This target presents a mixed surface. A greasy, partly aromatic patch lies beside proline-rich loops, with acidic and basic side chains around its edge. A binder has to cover the grease without leaving charges unpaired or polar groups buried without partners. The target is a DUF985 domain-containing protein, and the binder is a 68-residue minibinder. Everything below, structures and verdicts alike, is computed; nobody has measured binding.

Target sequence: MSSSPLTAKQVIAALNLTPHPEKGFYIETFRDSNGISTSTSTTTTGDETSTSDNTRPHSTCIYYLLEGESGLSHWHRVLDAVEVWHYYAGAPLKLSLAWDDGTPVRDVVLGQDLMAGERPQVVVQRGEWQHAQSLGDWTLVGCTVAPAFVFESFQMAKEGWEPNGAGKETE
Starting binder sequence: NEARIERALENMQLFLKDYFKQENYDEEQARKWFKKQYKRAMRSDSEEVERLADKLFDEYLAILKEQQ

Predicted complex (target, then binder):
Amino acid sequence: MSSSPLTAKQVIAALNLTPHPEKGFYIETFRDSNGISTSTSTTTTGDETSTSDNTRPHSTCIYYLLEGESGLSHWHRVLDAVEVWHYYAGAPLKLSLAWDDGTPVRDVVLGQDLMAGERPQVVVQRGEWQHAQSLGDWTLVGCTVAPAFVFESFQMAKEGWEPNGAGKETE
Amino acid sequence: NEARIERALENMQLFLKDYFKQENYDEEQARKWFKKQYKRAMRSDSEEVERLADKLFDEYLAILKEQQ
């Protein structure tokens, strides 16, 4: 049985994805209104106060689409949160993970072909460097970050940077 | 505090720099994205923060265009 595969444009339109400043397309589908501190409340007579300050939501989720033509994303990491990548559709995606400590870069293929060694779920640890490449026309994934993603915990490497150990053969 | 906000701004600026290397970038989408992230870093969406976000975006965009 054969059918035309969906195009990246069709997926982007169907999920209302928008360009991500780094590369690819995304939409945040969930940001927990609950966090470590008090949730929102009305600020009227009875005097519940408004939300403010040091609340960090429990988690965030996005859809993320990367096209093969975009090439490699920049190396980046989240210092204080764990990220889980979930394969949804499209070509497999190579996710490269590194600790910048002399150990070799570890490559994992995110995808559904278990017999080929692909895995549909990959965990990225706090502070672990990562970058990605779609291995075909496009890949659609979900990314969950817990606690919620914030830019003050994000670090993106400068252009041309490689982790200490890049290019070494895996052991 | 100020160090936390500075770190967020530095990361946001790096994202914009990479984004504007593309041939078909959408300046208005980049502005919307920047303002959203700035309000999150400031933990405020007051009119003053909104206006400052627009000002900062304009200043950074001017710097990027000058480097081209």

In the starting model, the binder's first helix does most of the work. Its Phe15 reaches target residues His20, Pro21, Glu22, Phe151, Phe154 and Met156, while its Arg4 pairs with target Glu152. On the second helix, binder Trp33 covers target Pro21 and Phe151, and binder Arg40 pairs with target Glu28. This design is the first baseline. Each round mutates the current baseline, and a variant replaces it only if predicted to be better.

## Round 1: M12W, F15I and K21Y

**Problem:** Explain how M12W, F15I and K21Y, made together, change binding to the target.

**Solution:** They are predicted to erode it badly, so the baseline stays. All three sites are on helix 1. In the baseline, Met12 touches target Phe151, Phe15 fills the greasy patch, and Lys21 pairs with target Glu159. The variant has no reliable modelled placement, so its new contacts are unknown, and the three mutations cannot be judged separately.

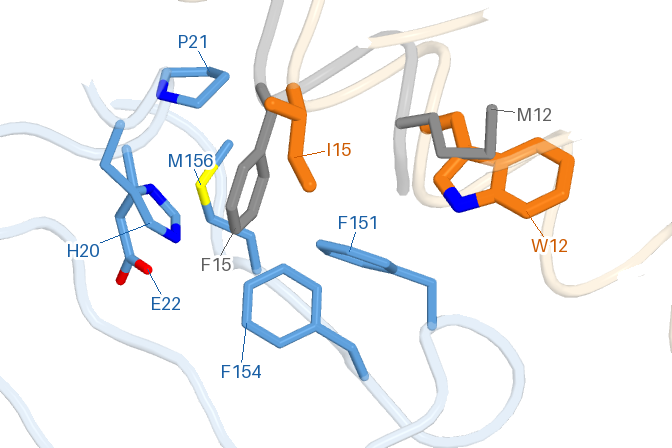
Binder mutations F15I and M12W near target Phe151, Phe154 and Met156, with old side chains gray, new ones orange and target residues blue. The close-ups each come from a single predicted structure, whose polar contacts are dashed; a bond that most other predictions lack is treated as absent in the text.

## Round 2: R4Y

**Problem:** Would the R4Y variant outcompete the baseline for the target?

**Solution:** No, plausibly it would lose, and the baseline stays. Arg4, near the start of helix 1, both touches target Glu152 and forms a salt bridge with it. Tyr4 keeps the touch but not the salt bridge. The likely reason is the lost positive charge beside an acidic residue.

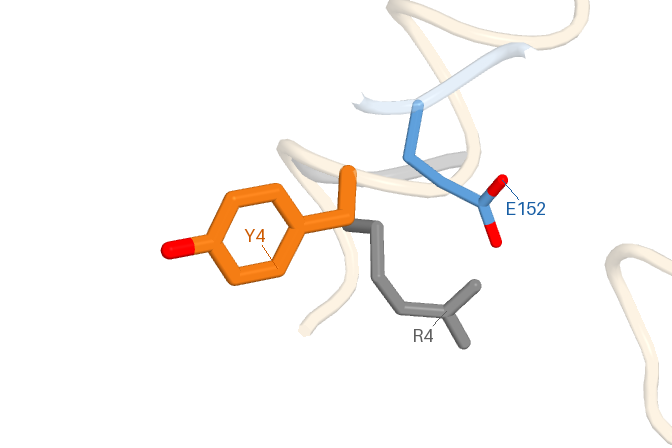
Binder mutation R4Y beside target Glu152.

## Round 3: R7N, L14I and Q22N

**Problem:** Briefly: R7N, L14I and Q22N together, and binding?

**Solution:** Impaired, by a wide margin in the prediction; the baseline stays. On helix 1, Arg7 hydrogen-bonds to the backbone of target Glu152 and Leu14 grazes target Met156. Gln22, in the loop after the helix, only skims target Pro21. The variant cannot be placed dependably, so the contacts don't show which mutation does the harm.

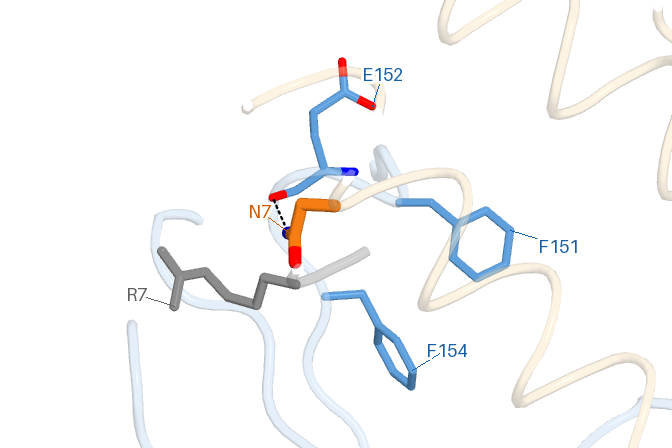
Binder mutation R7N near target Phe151, Glu152 and Phe154.

## Round 4: D18L

**Problem:** Say we engineer D18L into the binder. Gain, loss, or no real change in binding?

**Solution:** Loss, and a large one, by prediction. The baseline stays. Asp18, on helix 1, hydrogen-bonds to target His74. Leucine cannot make that bond, but the model finds no trustworthy pose for the variant, so the contacts leave the size of the drop unexplained.

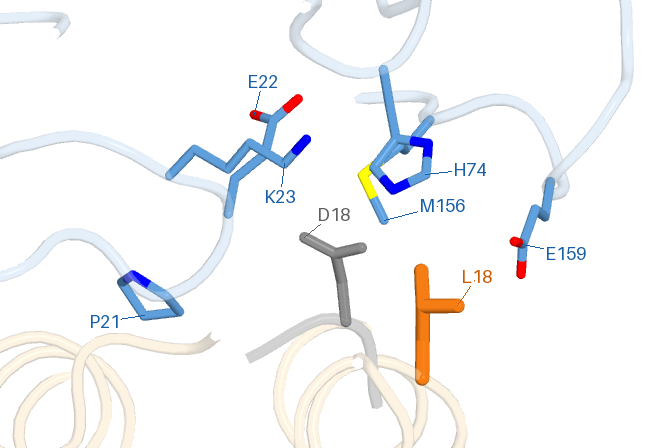
Binder mutation D18L, laid onto the earlier design's pose, near target His74 and Met156.

## Round 5: F15Y

**Problem:** Explain how F15Y changes binding to the target.

**Solution:** It is expected to weaken it, so the baseline stays. Tyr15 hydrogen-bonds to target Thr18 and to the backbone of target Pro19, but it gives up Phe15's contacts with target Glu22, Phe151, Phe154 and Met156. Asp18 also loses target His74, and Trp33 loses target Pro21. Probably the added hydroxyl suits a greasy patch poorly.

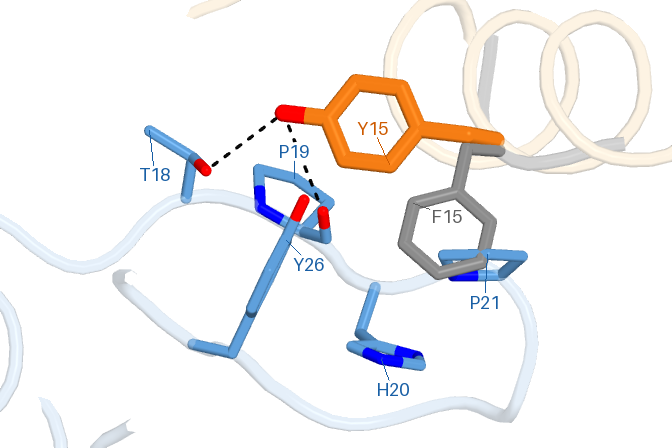
Binder mutation F15Y near target Thr18, Pro19, His20, Pro21 and Tyr26, with the old binder laid onto the new pose.

## Round 6: R4K

**Problem:** Would the R4K variant outcompete the baseline for the target?

**Solution:** Plausibly not; the two look evenly matched, and the baseline stays. Lys4 still touches target Glu152, though the modelled salt bridge is gone. The pose also shifts: Asp18 trades target His74 for target Pro21, and Phe15 swaps target Met156 for target Tyr26. Lysine keeps the positive charge near Glu152, which may be why little is lost.

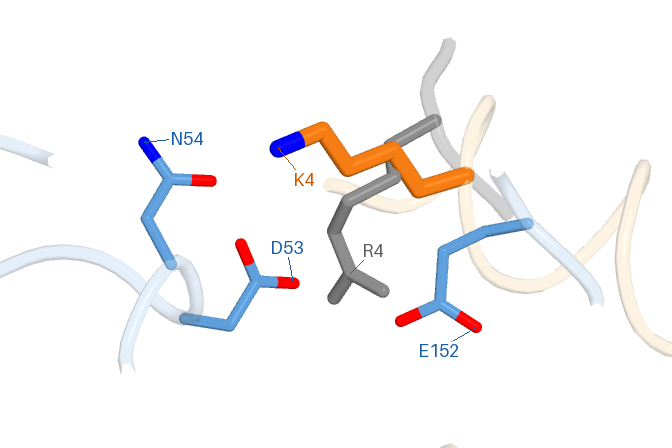
Binder mutation R4K near target Asp53, Asn54 and Glu152.

## Round 7: F15M, Y19W and N24T

**Problem:** Briefly: F15M, Y19W and N24T together, and binding?

**Solution:** Improved, according to the prediction, and this triple variant becomes the new baseline. On helix 1, Met15 keeps all of Phe15's contacts except target His20. Trp19 still covers target Pro21 and adds target Pro19, though the backbone hydrogen bond to Pro21 disappears. In the loop, Thr24 touches target Pro19, where Asn24 had no steady contact. More apolar cover over the prolines may help, but the round cannot divide the credit.

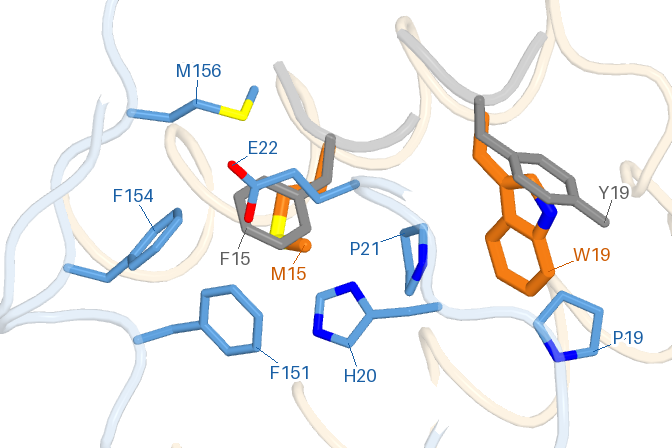
Binder mutations F15M and Y19W near target Pro19, Pro21, Phe151, Phe154 and Met156.

## Round 8: D18L

**Problem:** Say we engineer D18L into this new baseline. Gain, loss, or no real change in binding?

**Solution:** Loss, again predicted to be large, and the baseline stays. Asp18 still hydrogen-bonds to target His74 here, and Leu18 would give that up. Once more the variant has no dependable pose, so the cause stays open.

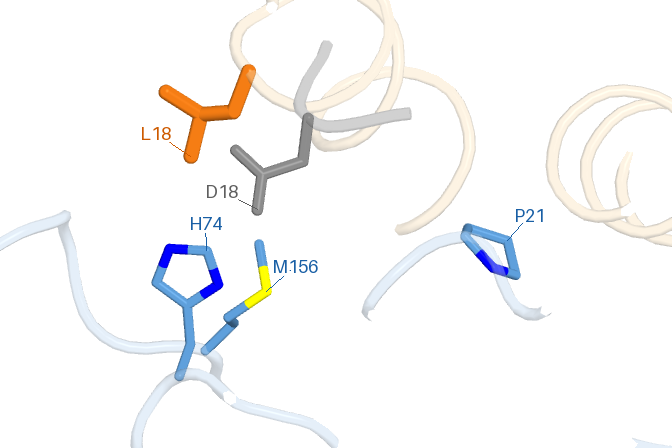
Binder mutation D18L, laid onto the earlier design's pose, near target Pro21, His74 and Met156.

## Round 9: E2R

**Problem:** Explain how E2R changes binding to the target.

**Solution:** It is predicted to leave binding as is, and the baseline stays. Residue 2, at the start of helix 1, has no steady target contact as either glutamate or arginine. Even a reversal of charge seems to matter little this far from the interface.

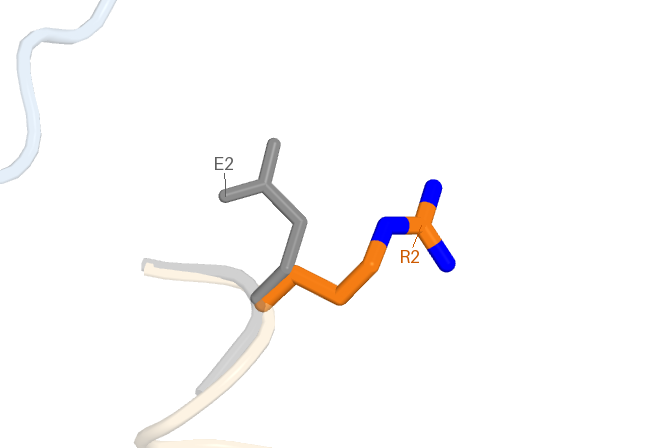
Binder mutation E2R, with no target residue close enough to be drawn.

## Round 10: R4K

**Problem:** Would R4K, tried on the current baseline, outcompete it for the target?

**Solution:** Plausibly not; the prediction puts them level, and the baseline stays. Lys4 touches target Glu152 without the modelled salt bridge, as it did in the earlier background. A positive charge of either kind appears to be enough here.

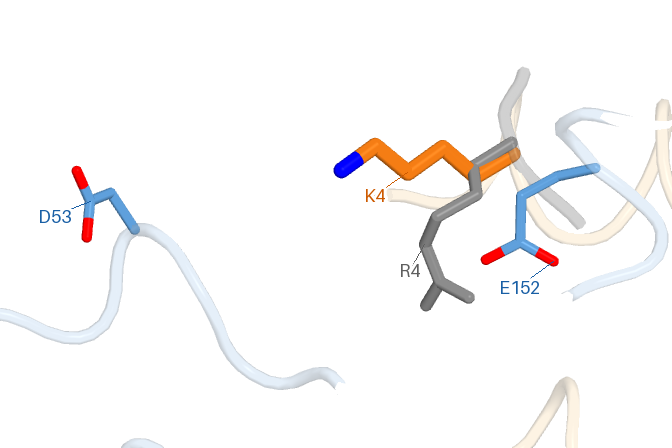
Binder mutation R4K near target Asp53 and Glu152.

## Round 11: M12I

**Problem:** Briefly: M12I and binding?

**Solution:** Improved, by prediction, and M12I joins the baseline. Ile12 touches target Phe151 just as Met12 did, so one apolar side chain replaces another. Elsewhere, binder Trp33 gains a hydrogen bond to target Tyr26. That may contribute, but the direct contacts at position 12 do not explain the gain.

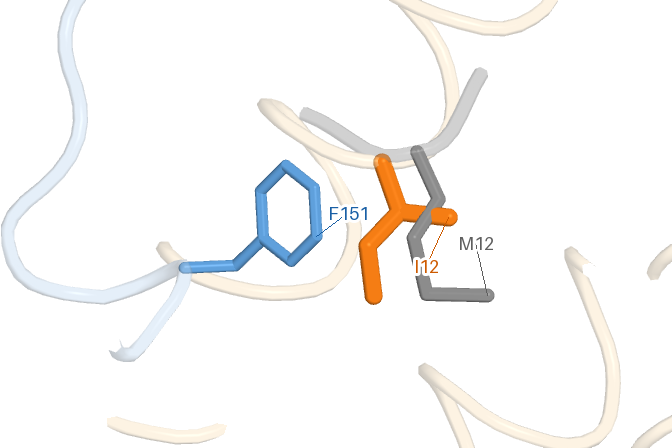
Binder mutation M12I against target Phe151.

## Round 12: W19Q

**Problem:** Say we engineer W19Q into the binder. Gain, loss, or no real change in binding?

**Solution:** Loss, as modelled, and the baseline stays. Trp19 lies over target Pro19 and Pro21; Gln19 keeps only Pro21. The likely reason is that a smaller, polar side chain covers the prolines less well than a large aromatic one.

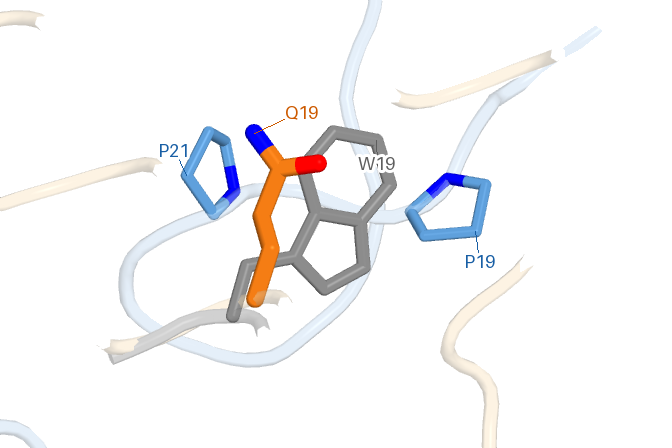
Binder mutation W19Q near target Pro19 and Pro21.

## Round 13: Q22D, T24D and R40Y

**Problem:** Explain how Q22D, T24D and R40Y, made together, change binding to the target.

**Solution:** They are expected to erode it severely, so the baseline stays. Asp22 loses Gln22's hydrogen bond to the backbone of target Pro21, and Asp24 loses Thr24's contact with target Pro19. On helix 2, Tyr40 hydrogen-bonds to target Glu28 and Arg31 but gives up Arg40's salt bridge with Glu28. Several contacts appear elsewhere, yet they do not rescue the prediction. The blame cannot be split among the three.

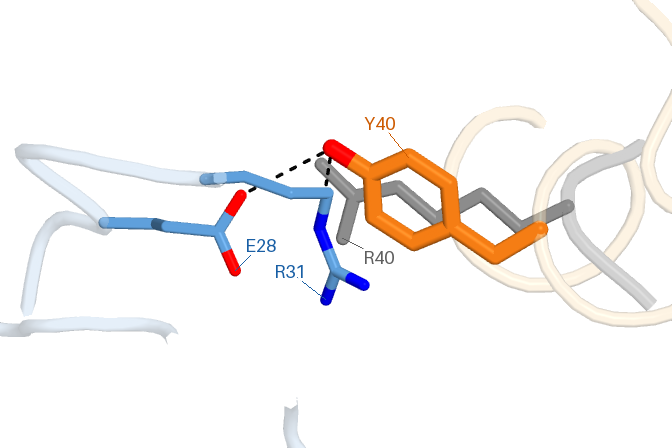
Binder mutation R40Y near target Glu28 and Arg31.

## Round 14: A8H, D18S and R40E

**Problem:** Would the variant carrying A8H, D18S and R40E outcompete the baseline for the target?

**Solution:** No, plausibly it would lose by a wide margin, and the baseline stays. His8 keeps target Phe151 but drops target Glu152, Ser18 loses the hydrogen bond to target His74, and Glu40 loses the salt bridge with target Glu28. Putting a negative charge where a positive one paired with glutamate is a plausible part of the problem, though no mutation is isolated.

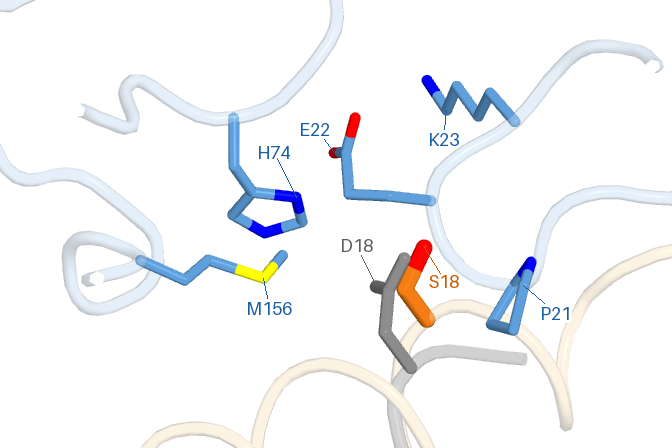
Binder mutation D18S near target Pro21, Glu22, His74 and Met156.

## Round 15: A8D

**Problem:** Briefly: A8D and binding?

**Solution:** Impaired, and heavily, in the prediction; the baseline stays. Ala8, on helix 1, sits against target Phe151 and Glu152. The variant has no reliable pose, but aspartate would bring a negative charge towards an acidic residue and a greasy one, which probably counts against it.

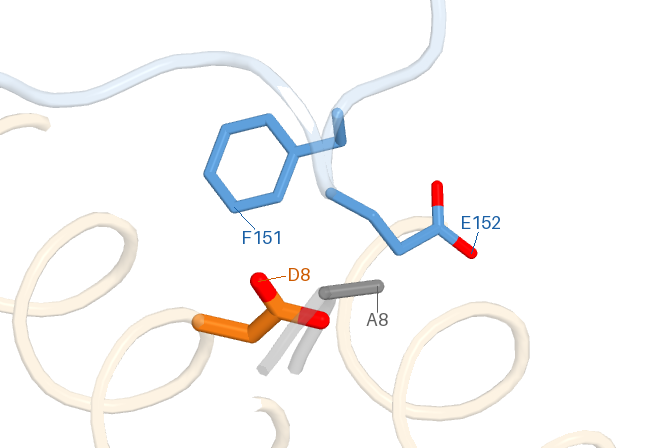
Binder mutation A8D near target Phe151 and Glu152.

## Round 16: R7K, N11F and D18H

**Problem:** Say we engineer R7K, N11F and D18H into the binder together. Gain, loss, or no real change in binding?

**Solution:** Loss, predicted to be large, and the baseline stays. Lys7 makes only slight contact with target Glu152. Phe11 touches target Phe151 and Phe154 but loses Asn11's hydrogen bonds to their backbones. His18 touches target Glu22 and His74 without the former hydrogen bond. Ala8 also loses its contacts. The combination hides which change costs most.

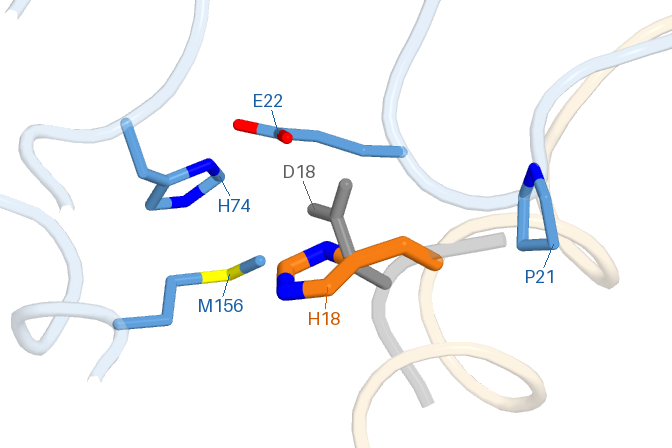
Binder mutation D18H near target Pro21, Glu22, His74 and Met156.

## Round 17: D18L

**Problem:** Explain how D18L changes binding now that the baseline carries Ile12.

**Solution:** It is predicted to boost binding, and the variant becomes the new baseline. Leu18 loses the hydrogen bond to target His74 but rests against both His74 and Met156. Asn11 gains contact with target Phe151, and the backbone hydrogen bond between Trp19 and target Pro21 returns. Apolar contact with Met156 may repay the lost polar one. The background of Round 8 differs only at position 12, yet the contacts don't show why Ile12 should change the verdict.

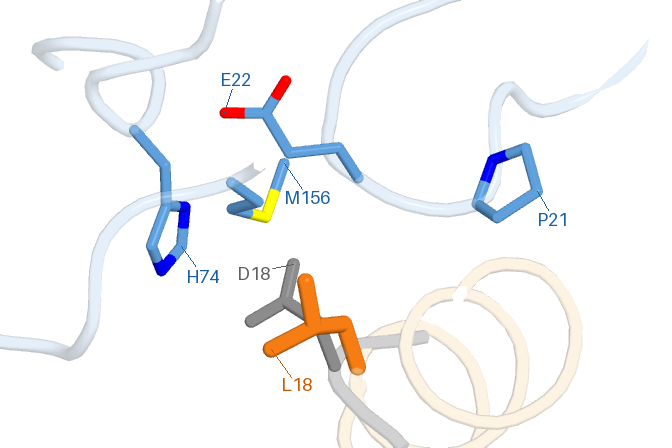
Binder mutation D18L near target Pro21, Glu22, His74 and Met156.

## Round 18: Q22A

**Problem:** Would the Q22A variant outcompete the baseline for the target?

**Solution:** Plausibly not; they are predicted to be evenly matched, and the baseline stays. Gln22 hydrogen-bonds to the backbones of target Pro21 and Glu22, while Ala22 has no steady contact. Those hydrogen bonds probably contribute little overall.

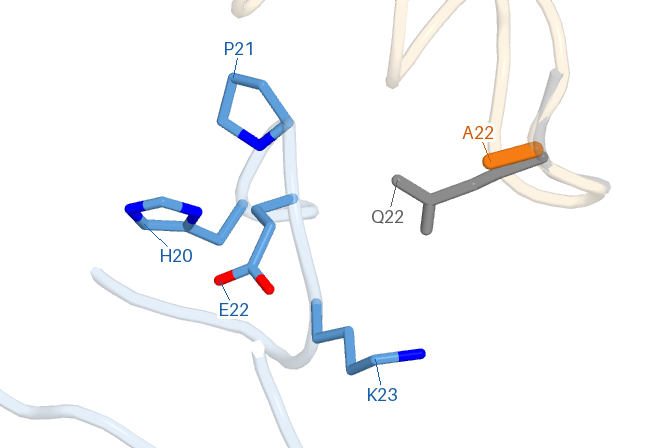
Binder mutation Q22A near target His20, Pro21, Glu22 and Lys23.

## What this target wants

The best design overall is the Round 17 variant, which carries M12I, F15M, D18L, Y19W and N24T. It is predicted to be far better than the start.

Final binder sequence: NEARIERALENIQLMLKLWFKQETYDEEQARKWFKKQYKRAMRSDSEEVERLADKLFDEYLAILKEQQ

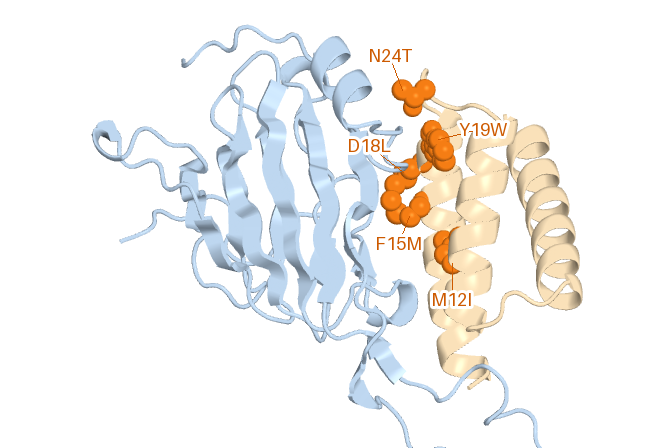
The whole final complex, with the target pale blue, the binder pale orange and the side chains that differ from the start shown as orange spheres.

The predictions favor an apolar face on helix 1. Position 12 prefers isoleucine to methionine against target Phe151. Position 15 needs a greasy side chain for target Phe151, Phe154 and Met156: tyrosine does worse than phenylalanine, while methionine succeeds only as part of a group. At position 19, tryptophan over target Pro19 and Pro21 beats glutamine.

Around that face, charge matters. Position 4 should stay positive beside target Glu152, with arginine and lysine about equal. Position 8 is best left as small alanine, and aspartate is to be avoided there. Arg40, which pairs with target Glu28, is worth keeping, though its replacements failed only in groups. Positions 7 and 11 were also never tested alone, so their roles remain less certain.

Position 18 teaches caution: leucine fails in two backgrounds and succeeds once Ile12 is present, so a rejected mutation can merit another try after its neighbors change. Positions 2 and 22 tolerate the single swaps tried, which makes them poor places to seek large gains.